The target is an IclR-ED domain-containing protein from Nocardioidaceae.

Target sequence: MHSPVGRRLPAYSTALGRAILAEHPADVREALVPDAIDPITTHTVTERDAVLAIIDKAADLGYAAESDESCIGVRCFGVALPFARPAIDGLSVAVPMSRLDGAREDFIIETLLSVKARLSMEFAHSVR

Starting nanobody, numbered sequentially along its chain: EVQLVESGGGLVQAGGSLRLSCVASGIQFSMQTHAWYRQPPGNERDWVATINNDAEYAADSVKGRFTVSRDNAKNTLYLQMNSLEPEDTATYYCWDTEFYIWGQGTLVTVSS

The two are predicted to dock like this:
Amino acid sequence: MHSPVGRRLPAYSTALGRAILAEHPADVREALVPDAIDPITTHTVTERDAVLAIIDKAADLGYAAESDESCIGVRCFGVALPFARPAIDGLSVAVPMSRLDGAREDFIIETLLSVKARLSMEFAHSVR
Amino acid sequence: EVQLVESGGGLVQAGGSLRLSCVASGIQFSMQTHAWYRQPPGNERDWVATINNDAEYAADSVKGRFTVSRDNAKNTLYLQMNSLEPEDTATYYCWDTEFYIWGQGTLVTVSS
């Protein structure tokens, strides 16, 4: 179960949210990550500087991933969508780690990045 | 159903003030992070100000002029805008970092 009904999943603690935040300038990310981070699980990263470093890495990679932080035994992947600048939406995939291997992980990441790239091209042609 | 509704925009002369409101429904605002953004006509959406527990952050362009606050009893986020300039003309949006939602925005027009 990825989240209980009615439970909030803050952007700075999820793969999806971190991917969205990674599309913001670094000083804005710092304003959006609080000092006091409530854990979702016992594995949730709660040190603010560590969270910011994870978001910085997501900016370099074009996607974010996390294991066990939002749901024990689950690995999540996320990318931001290009429908606004800075990004306000994203796509995510959550997979039980028991069903995940390196090839499946690579396929998920490549698929998410391909969707992001395709939508970025289509958005640039159709809107501005 | 989760919604954010911005209001309080309008036409104001340079030097004037406005207070924007963002009312949430379907969720309860927390003490975590909530933010205001703005989109000037023909331009990209820019960050304006954030409230994070009791801490307040503002973009350099509005620092000292805009103040963000929150009233959890009314489930409302506020943006007090003082000393408005024509460059502040934009549609203003609030954003909830926990549910990834935006309102439809409220237009502020500052005339010289």

All structures and effects on binding described here come from computer prediction, not from experiment.

The first mutant is T97D/Y100L, in CDR3. The binder's Thr97 makes a backbone hydrogen bond with target Ala11. Its Tyr100 packs against target Ala11, Leu16, Gly17 and Ile20 and hydrogen-bonds to Thr14 and the Leu9 backbone. The mutant is predicted to bind far more weakly, and no reliable complex emerges. Either mutation could be responsible, and the starting design remains the template, the best design so far.

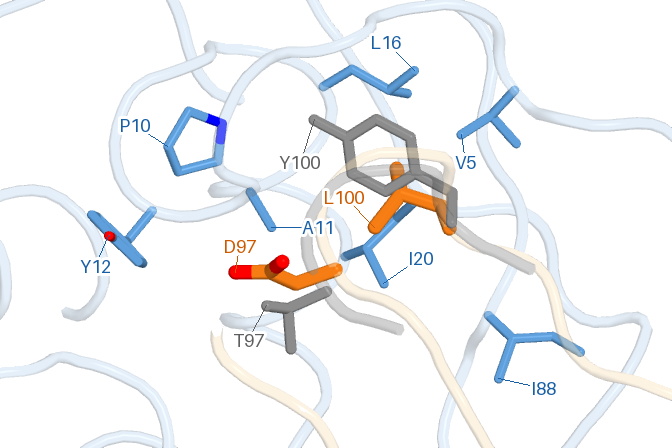
T97D/Y100L near target Ala11, Leu16 and Ile20, with old side chains gray, new ones orange and target residues blue. Each close-up shows one of several predicted models, with close polar atoms joined by dashes; the text goes by what most predictions agree on, which may be fewer bonds.

Y57N replaces a CDR2 tyrosine that rests on target Ala31. Predicted affinity is about the same, and the template stays. Asn57 only grazes Ala31, but binder Thr50 gains contacts with the target's Ala31 backbone and Leu32, which may compensate.

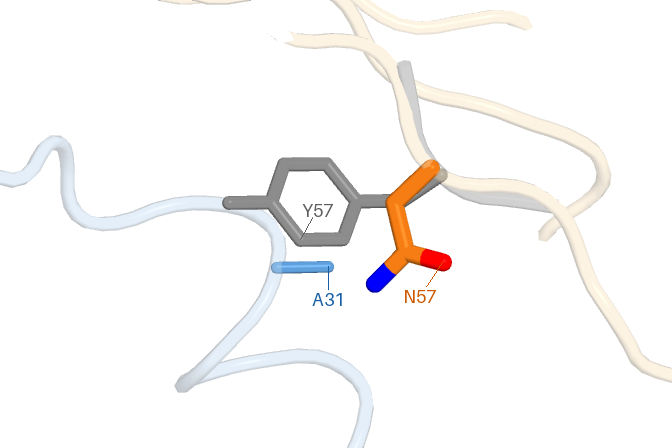
Y57N beside target Ala31.

T50W enlarges a CDR2 residue that also lies against target Ala31. This is computed to be highly unfavorable and is dropped. The model finds no convincing pose, probably because an indole cannot fit where threonine meets the target helix.

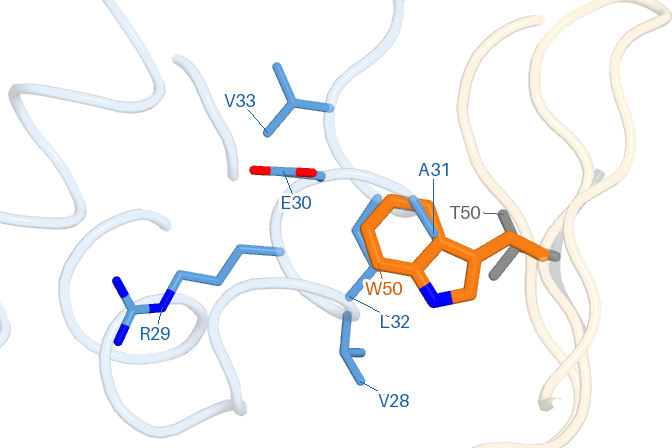
T50W laid onto the template's pose, near target Val28, Ala31 and Leu32.

Next comes Y100L alone, removing the ring that lies on the target's Leu16–Ile20 helix. The mutant is predicted to bind more tightly and becomes the template. Leu100 gives up the tyrosine's hydrogen bonds but still packs on target Ala11, Leu16, Gly17 and Ile20, while binder Arg45 and Trp102 gain contacts with target Ile88. Nonpolar fit seems to matter more here than hydrogen bonding. The result also implicates Asp97 in the first mutant, perhaps because it puts a charge in nonpolar surroundings.

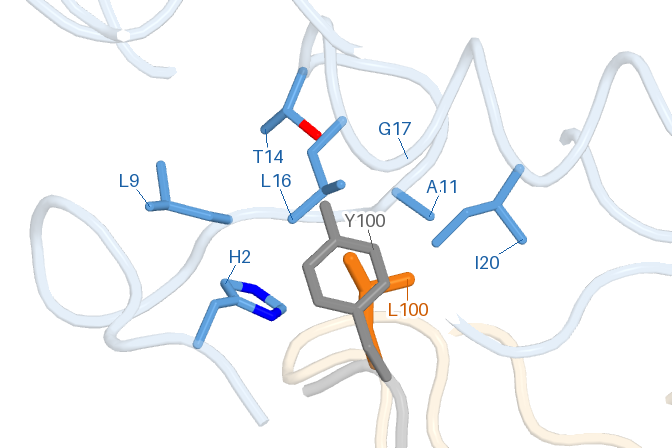
Y100L among target Ala11, Leu16, Gly17 and Ile20.

E98R/L100I alters the new leucine together with binder Glu98, which lies against target Arg8 and Leu9. Predicted affinity is lower, so neither is kept. Arg98 touches target Pro10 instead, Ile100 loses target Gly17, and binder Trp95 shifts from target Ile20 to Leu32. Charge repulsion and isoleucine's different branching are both plausible causes.

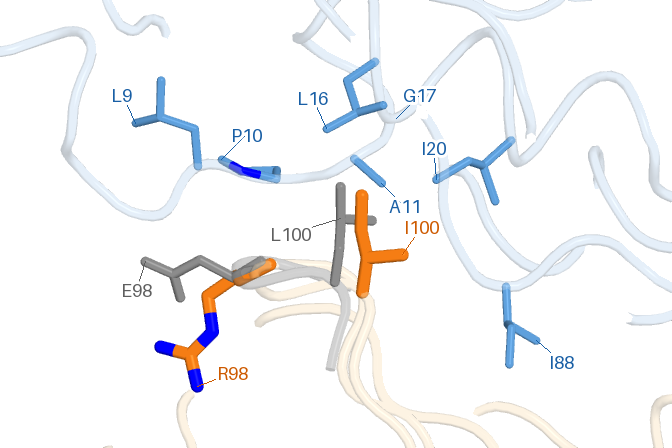
E98R/L100I near target Pro10, Leu16 and Ile20.

T97S/L100P changes the binder threonine bonded to target Ala11 and the leucine on the helix. The pair is predicted to be damaging and is discarded. Ser97 preserves the backbone bond, but Pro100 reaches only Ala11. Lost helix packing is a likely cause, although the serine may contribute.

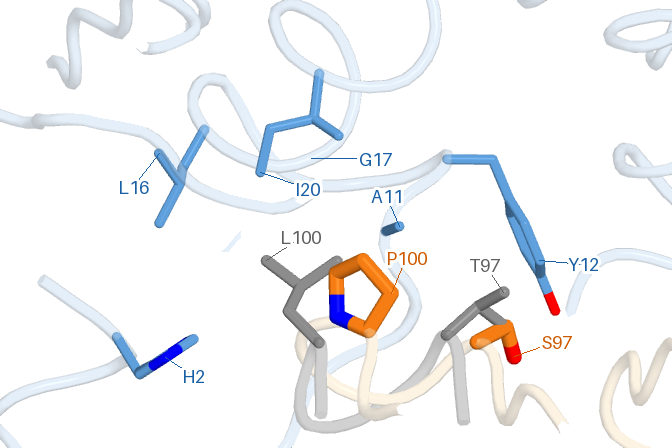
T97S/L100P near target Ala11, Leu16 and Ile20.

A35V enlarges a CDR1 alanine that just brushes target Leu32. The mutant is predicted to bind more weakly, and alanine stays. Val35 does pack on Leu32, but binder Arg45 loses target Ile88. The extra bulk may nudge the nanobody out of position.

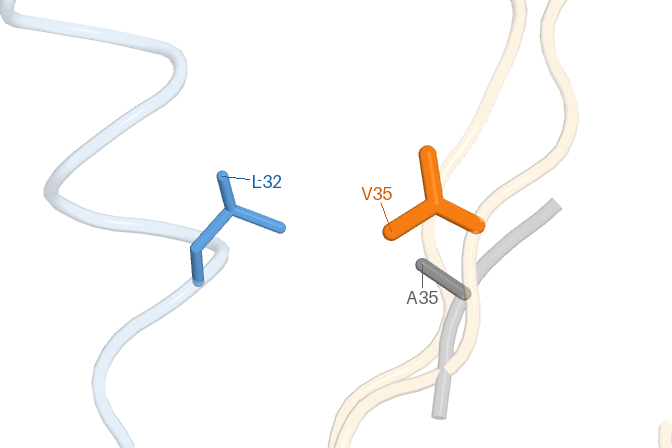
A35V beside target Leu32.

F99S removes a CDR3 ring that leans on target Arg7. It is predicted to be tolerated, without a gain that would change the template. Ser99 makes no lasting contact, so the ring apparently contributes little.

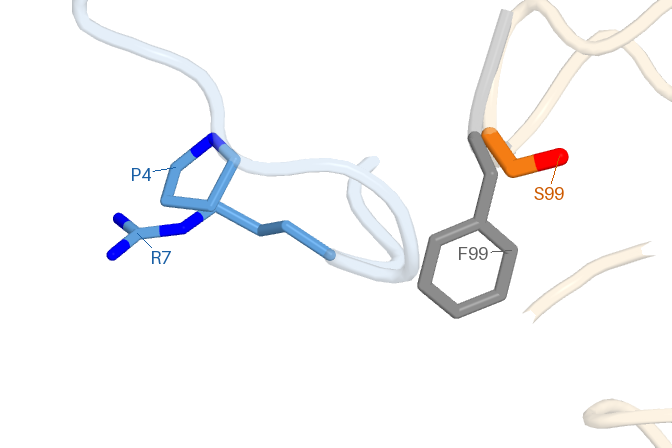
F99S near target Pro4 and Arg7.

E98K reverses the charge of the binder residue next to target Arg8 and Leu9. This is computed to be unfavorable, and glutamate is retained. Lys98 moves to target Pro10, Ala11 and Tyr12, and binder Trp95 loses target Ile20. Like arginine earlier, lysine leaves Arg8, which suggests repulsion between positive charges.

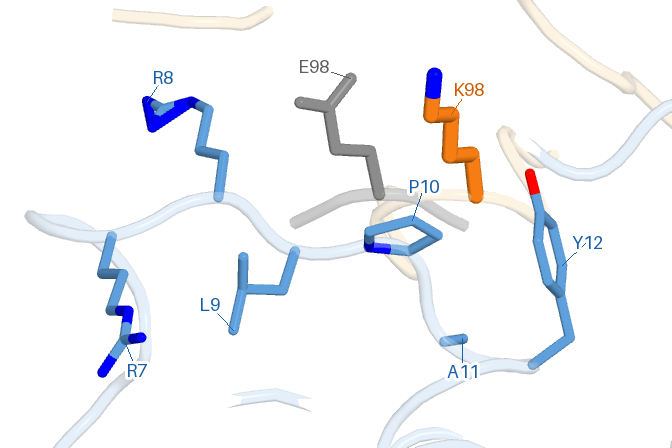
E98K along the target loop from Arg7 to Tyr12.

T33V swaps a hydroxyl for a methyl on a CDR1 residue touching target Leu32. Predicted affinity hardly moves, and the template is unchanged. Val33 keeps Leu32 and adds target Pro34, so either side chain of this shape seems to serve.

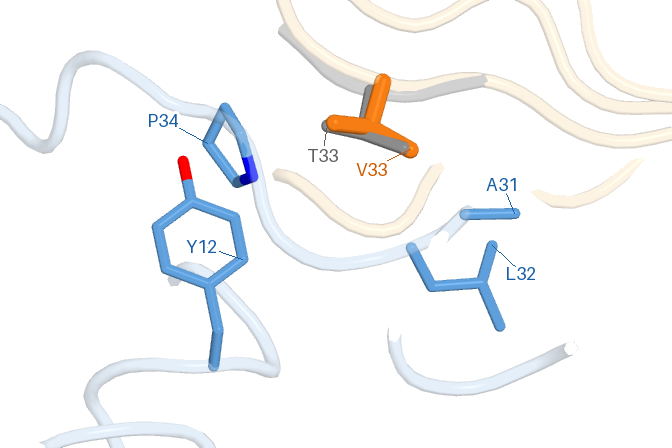
T33V beside target Leu32 and Pro34.

A55K/F99S combines a mutation of CDR2 Ala55, which has no regular target contact, with removal of the ring on target Arg7. The pair is predicted to be advantageous and becomes the template. Lys55 makes no stable contact either, Ser99 skims target Leu9, and binder Glu98 gains a hydrogen bond to target Tyr12. F99S alone was neutral, which points to the lysine or the combination, but the contacts offer no clear explanation.

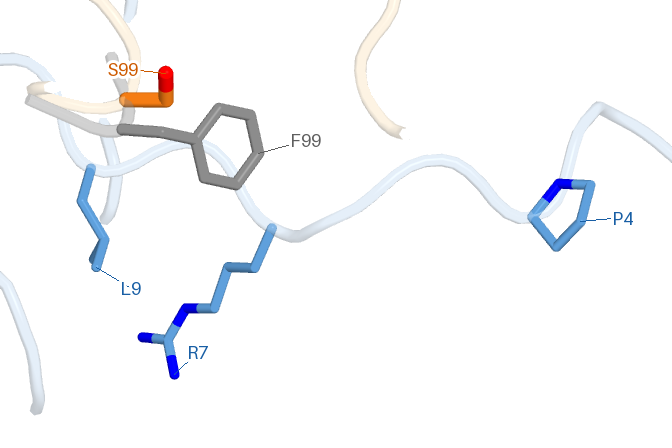
F99S near target Pro4, Arg7 and Leu9.

N52G/T97A shortens binder Asn52, which packs on target Pro34, and Thr97, the backbone partner of target Ala11. Predicted affinity is much lower, with no dependable pose, and both are rejected. Lost packing or a looser CDR2 could be responsible, but the two mutations cannot be separated.

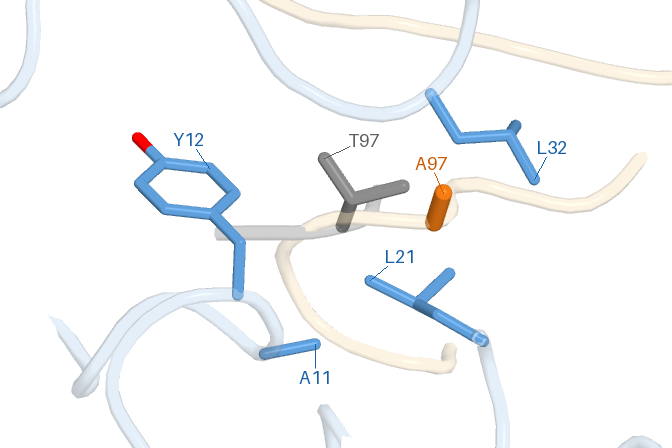
T97A near target Ala11, Tyr12, Leu21 and Leu32.

L100T puts a small polar residue where the binder's leucine now covers target Ala11, Leu16 and Gly17. It is predicted to be severely damaging, so leucine stays. Thr100 hydrogen-bonds to the target's Leu9 backbone but loses the packing, and binder Glu98 loses the salt bridge it makes with target Arg8 in this template. A hydrogen bond appears to be a poor substitute for filling this site.

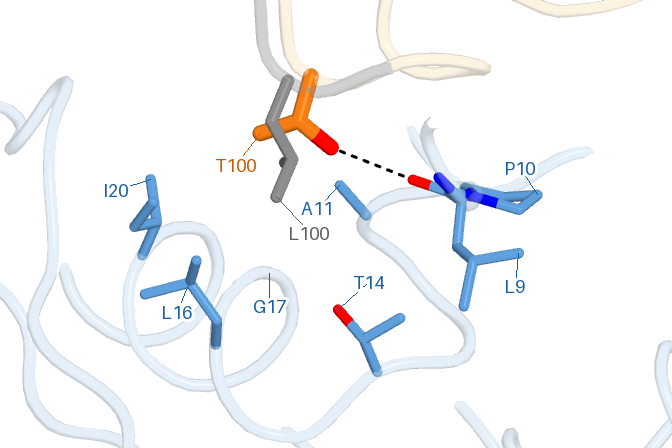
L100T near target Leu9, Ala11, Leu16 and Gly17.

N52R lengthens the CDR2 residue on target Pro34. The mutant is predicted to bind more weakly and is set aside. Arg52 keeps Pro34 and adds a salt bridge to target Asp35 and a hydrogen bond to the Ala31 backbone. However, it also approaches target Arg48, and binder Trp95 loses target His24. Repulsion and disturbed packing may outweigh the new bonds.

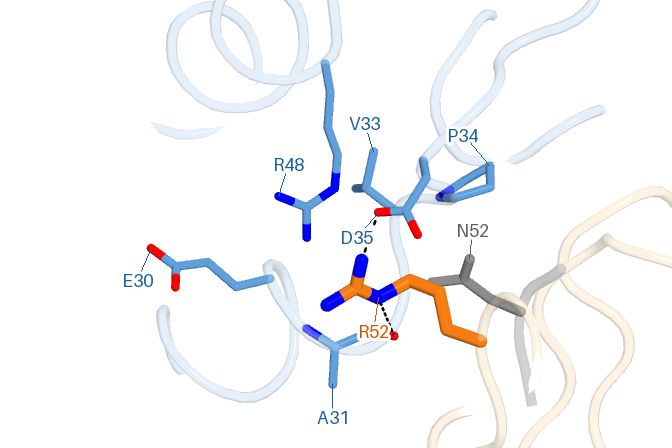
N52R among target Ala31, Pro34, Asp35 and Arg48.

T97L gives a larger, nonpolar side chain to the binder residue whose backbone pairs with target Ala11. It is computed to be favorable, and this mutant becomes the template. Leu97 keeps the backbone bond and packs on target Ala11 and Leu32, while binder Lys55 now forms a salt bridge with target Asp35. Leucine probably fills a hydrophobic space that threonine left open, consistent with the poor predictions for mutants carrying Asp, Ser or Ala here.

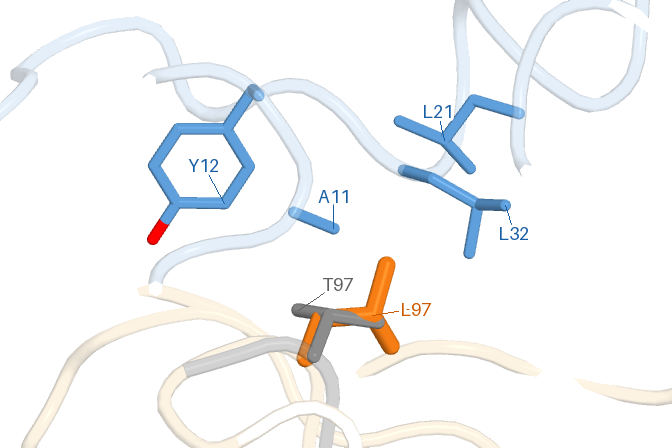
T97L among target Ala11, Tyr12, Leu21 and Leu32.

E98D shortens the binder acid that forms a salt bridge with target Arg8 and hydrogen-bonds to Tyr12 and the Leu9 backbone. Predicted affinity is essentially unchanged, and the template keeps glutamate. Asp98 preserves these interactions, suggesting that charge matters more than length.

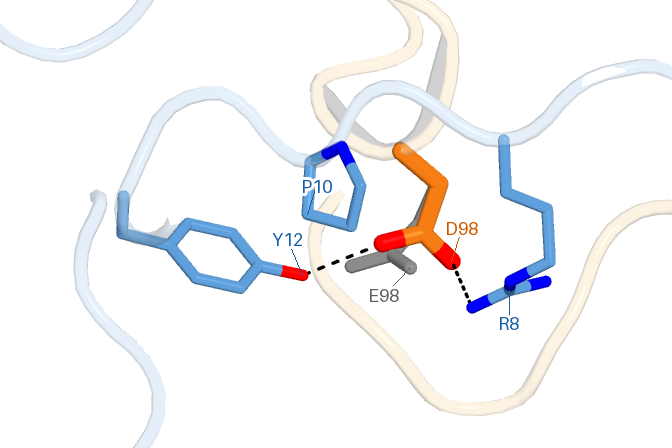
E98D near target Arg8, Pro10 and Tyr12.

K55R exchanges the binder lysine paired with target Asp35 for another base. The mutation is computed to be neutral and is not adopted. Arg55 makes the same salt bridge, so either positive group seems sufficient.

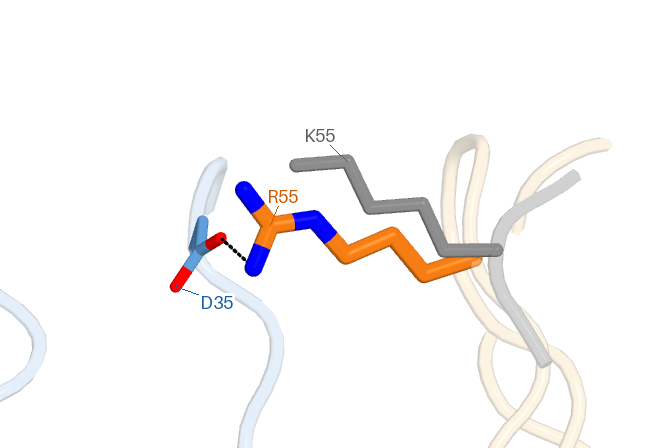
K55R beside target Asp35.

The best design overall carries A55K/T97L/F99S/Y100L. Its interface is modelled with confidence, and it is predicted to bind far more tightly than the starting nanobody.

Final sequence: EVQLVESGGGLVQAGGSLRLSCVASGIQFSMQTHAWYRQPPGNERDWVATINNDKEYAADSVKGRFTVSRDNAKNTLYLQMNSLEPEDTATYYCWDLESLIWGQGTLVTVSS

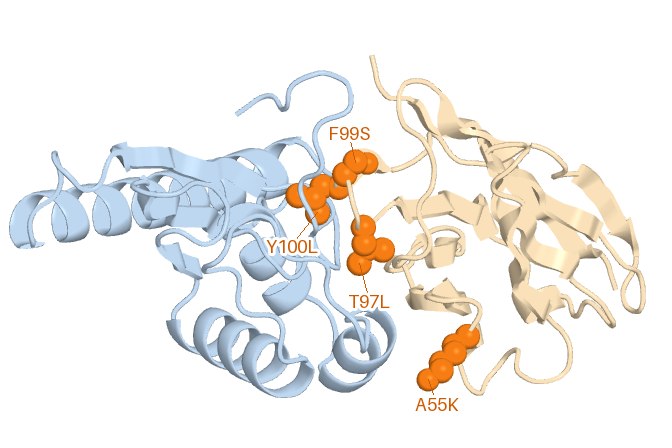
The final complex, with the target pale blue, the binder pale orange and side chains that differ from the start as orange spheres.

For this target, the predictions favor a hydrophobic CDR3 core. Leucine at binder position 100 covers target Leu9, Ala11, Leu16 and Gly17, and leucine at 97 spans target Ala11 and Leu32. Beside them, binder Trp95 rests on target Ile20, Leu21 and His24. Position 98 calls for an acid, Glu or Asp, facing target Arg8, while Lys or Arg at 55 can pair with target Asp35.

The nanobody framework supplies further contacts, though it was never varied: Tyr37 meets target His24, Trp47 meets Val28 and Ala31, Glu44 and Arg45 meet Arg85, and Trp102 meets Ile88. Binder positions 33, 57 and 99 accept the substitutions tried.

The predictions argue against extra bulk at binder positions 35 and 50, arginine at 52, a positive charge at 98, aspartate at 97 and a small polar residue at 100. Shrinking 97, or placing isoleucine or proline at 100, also looks risky, although these were only tried alongside other mutations.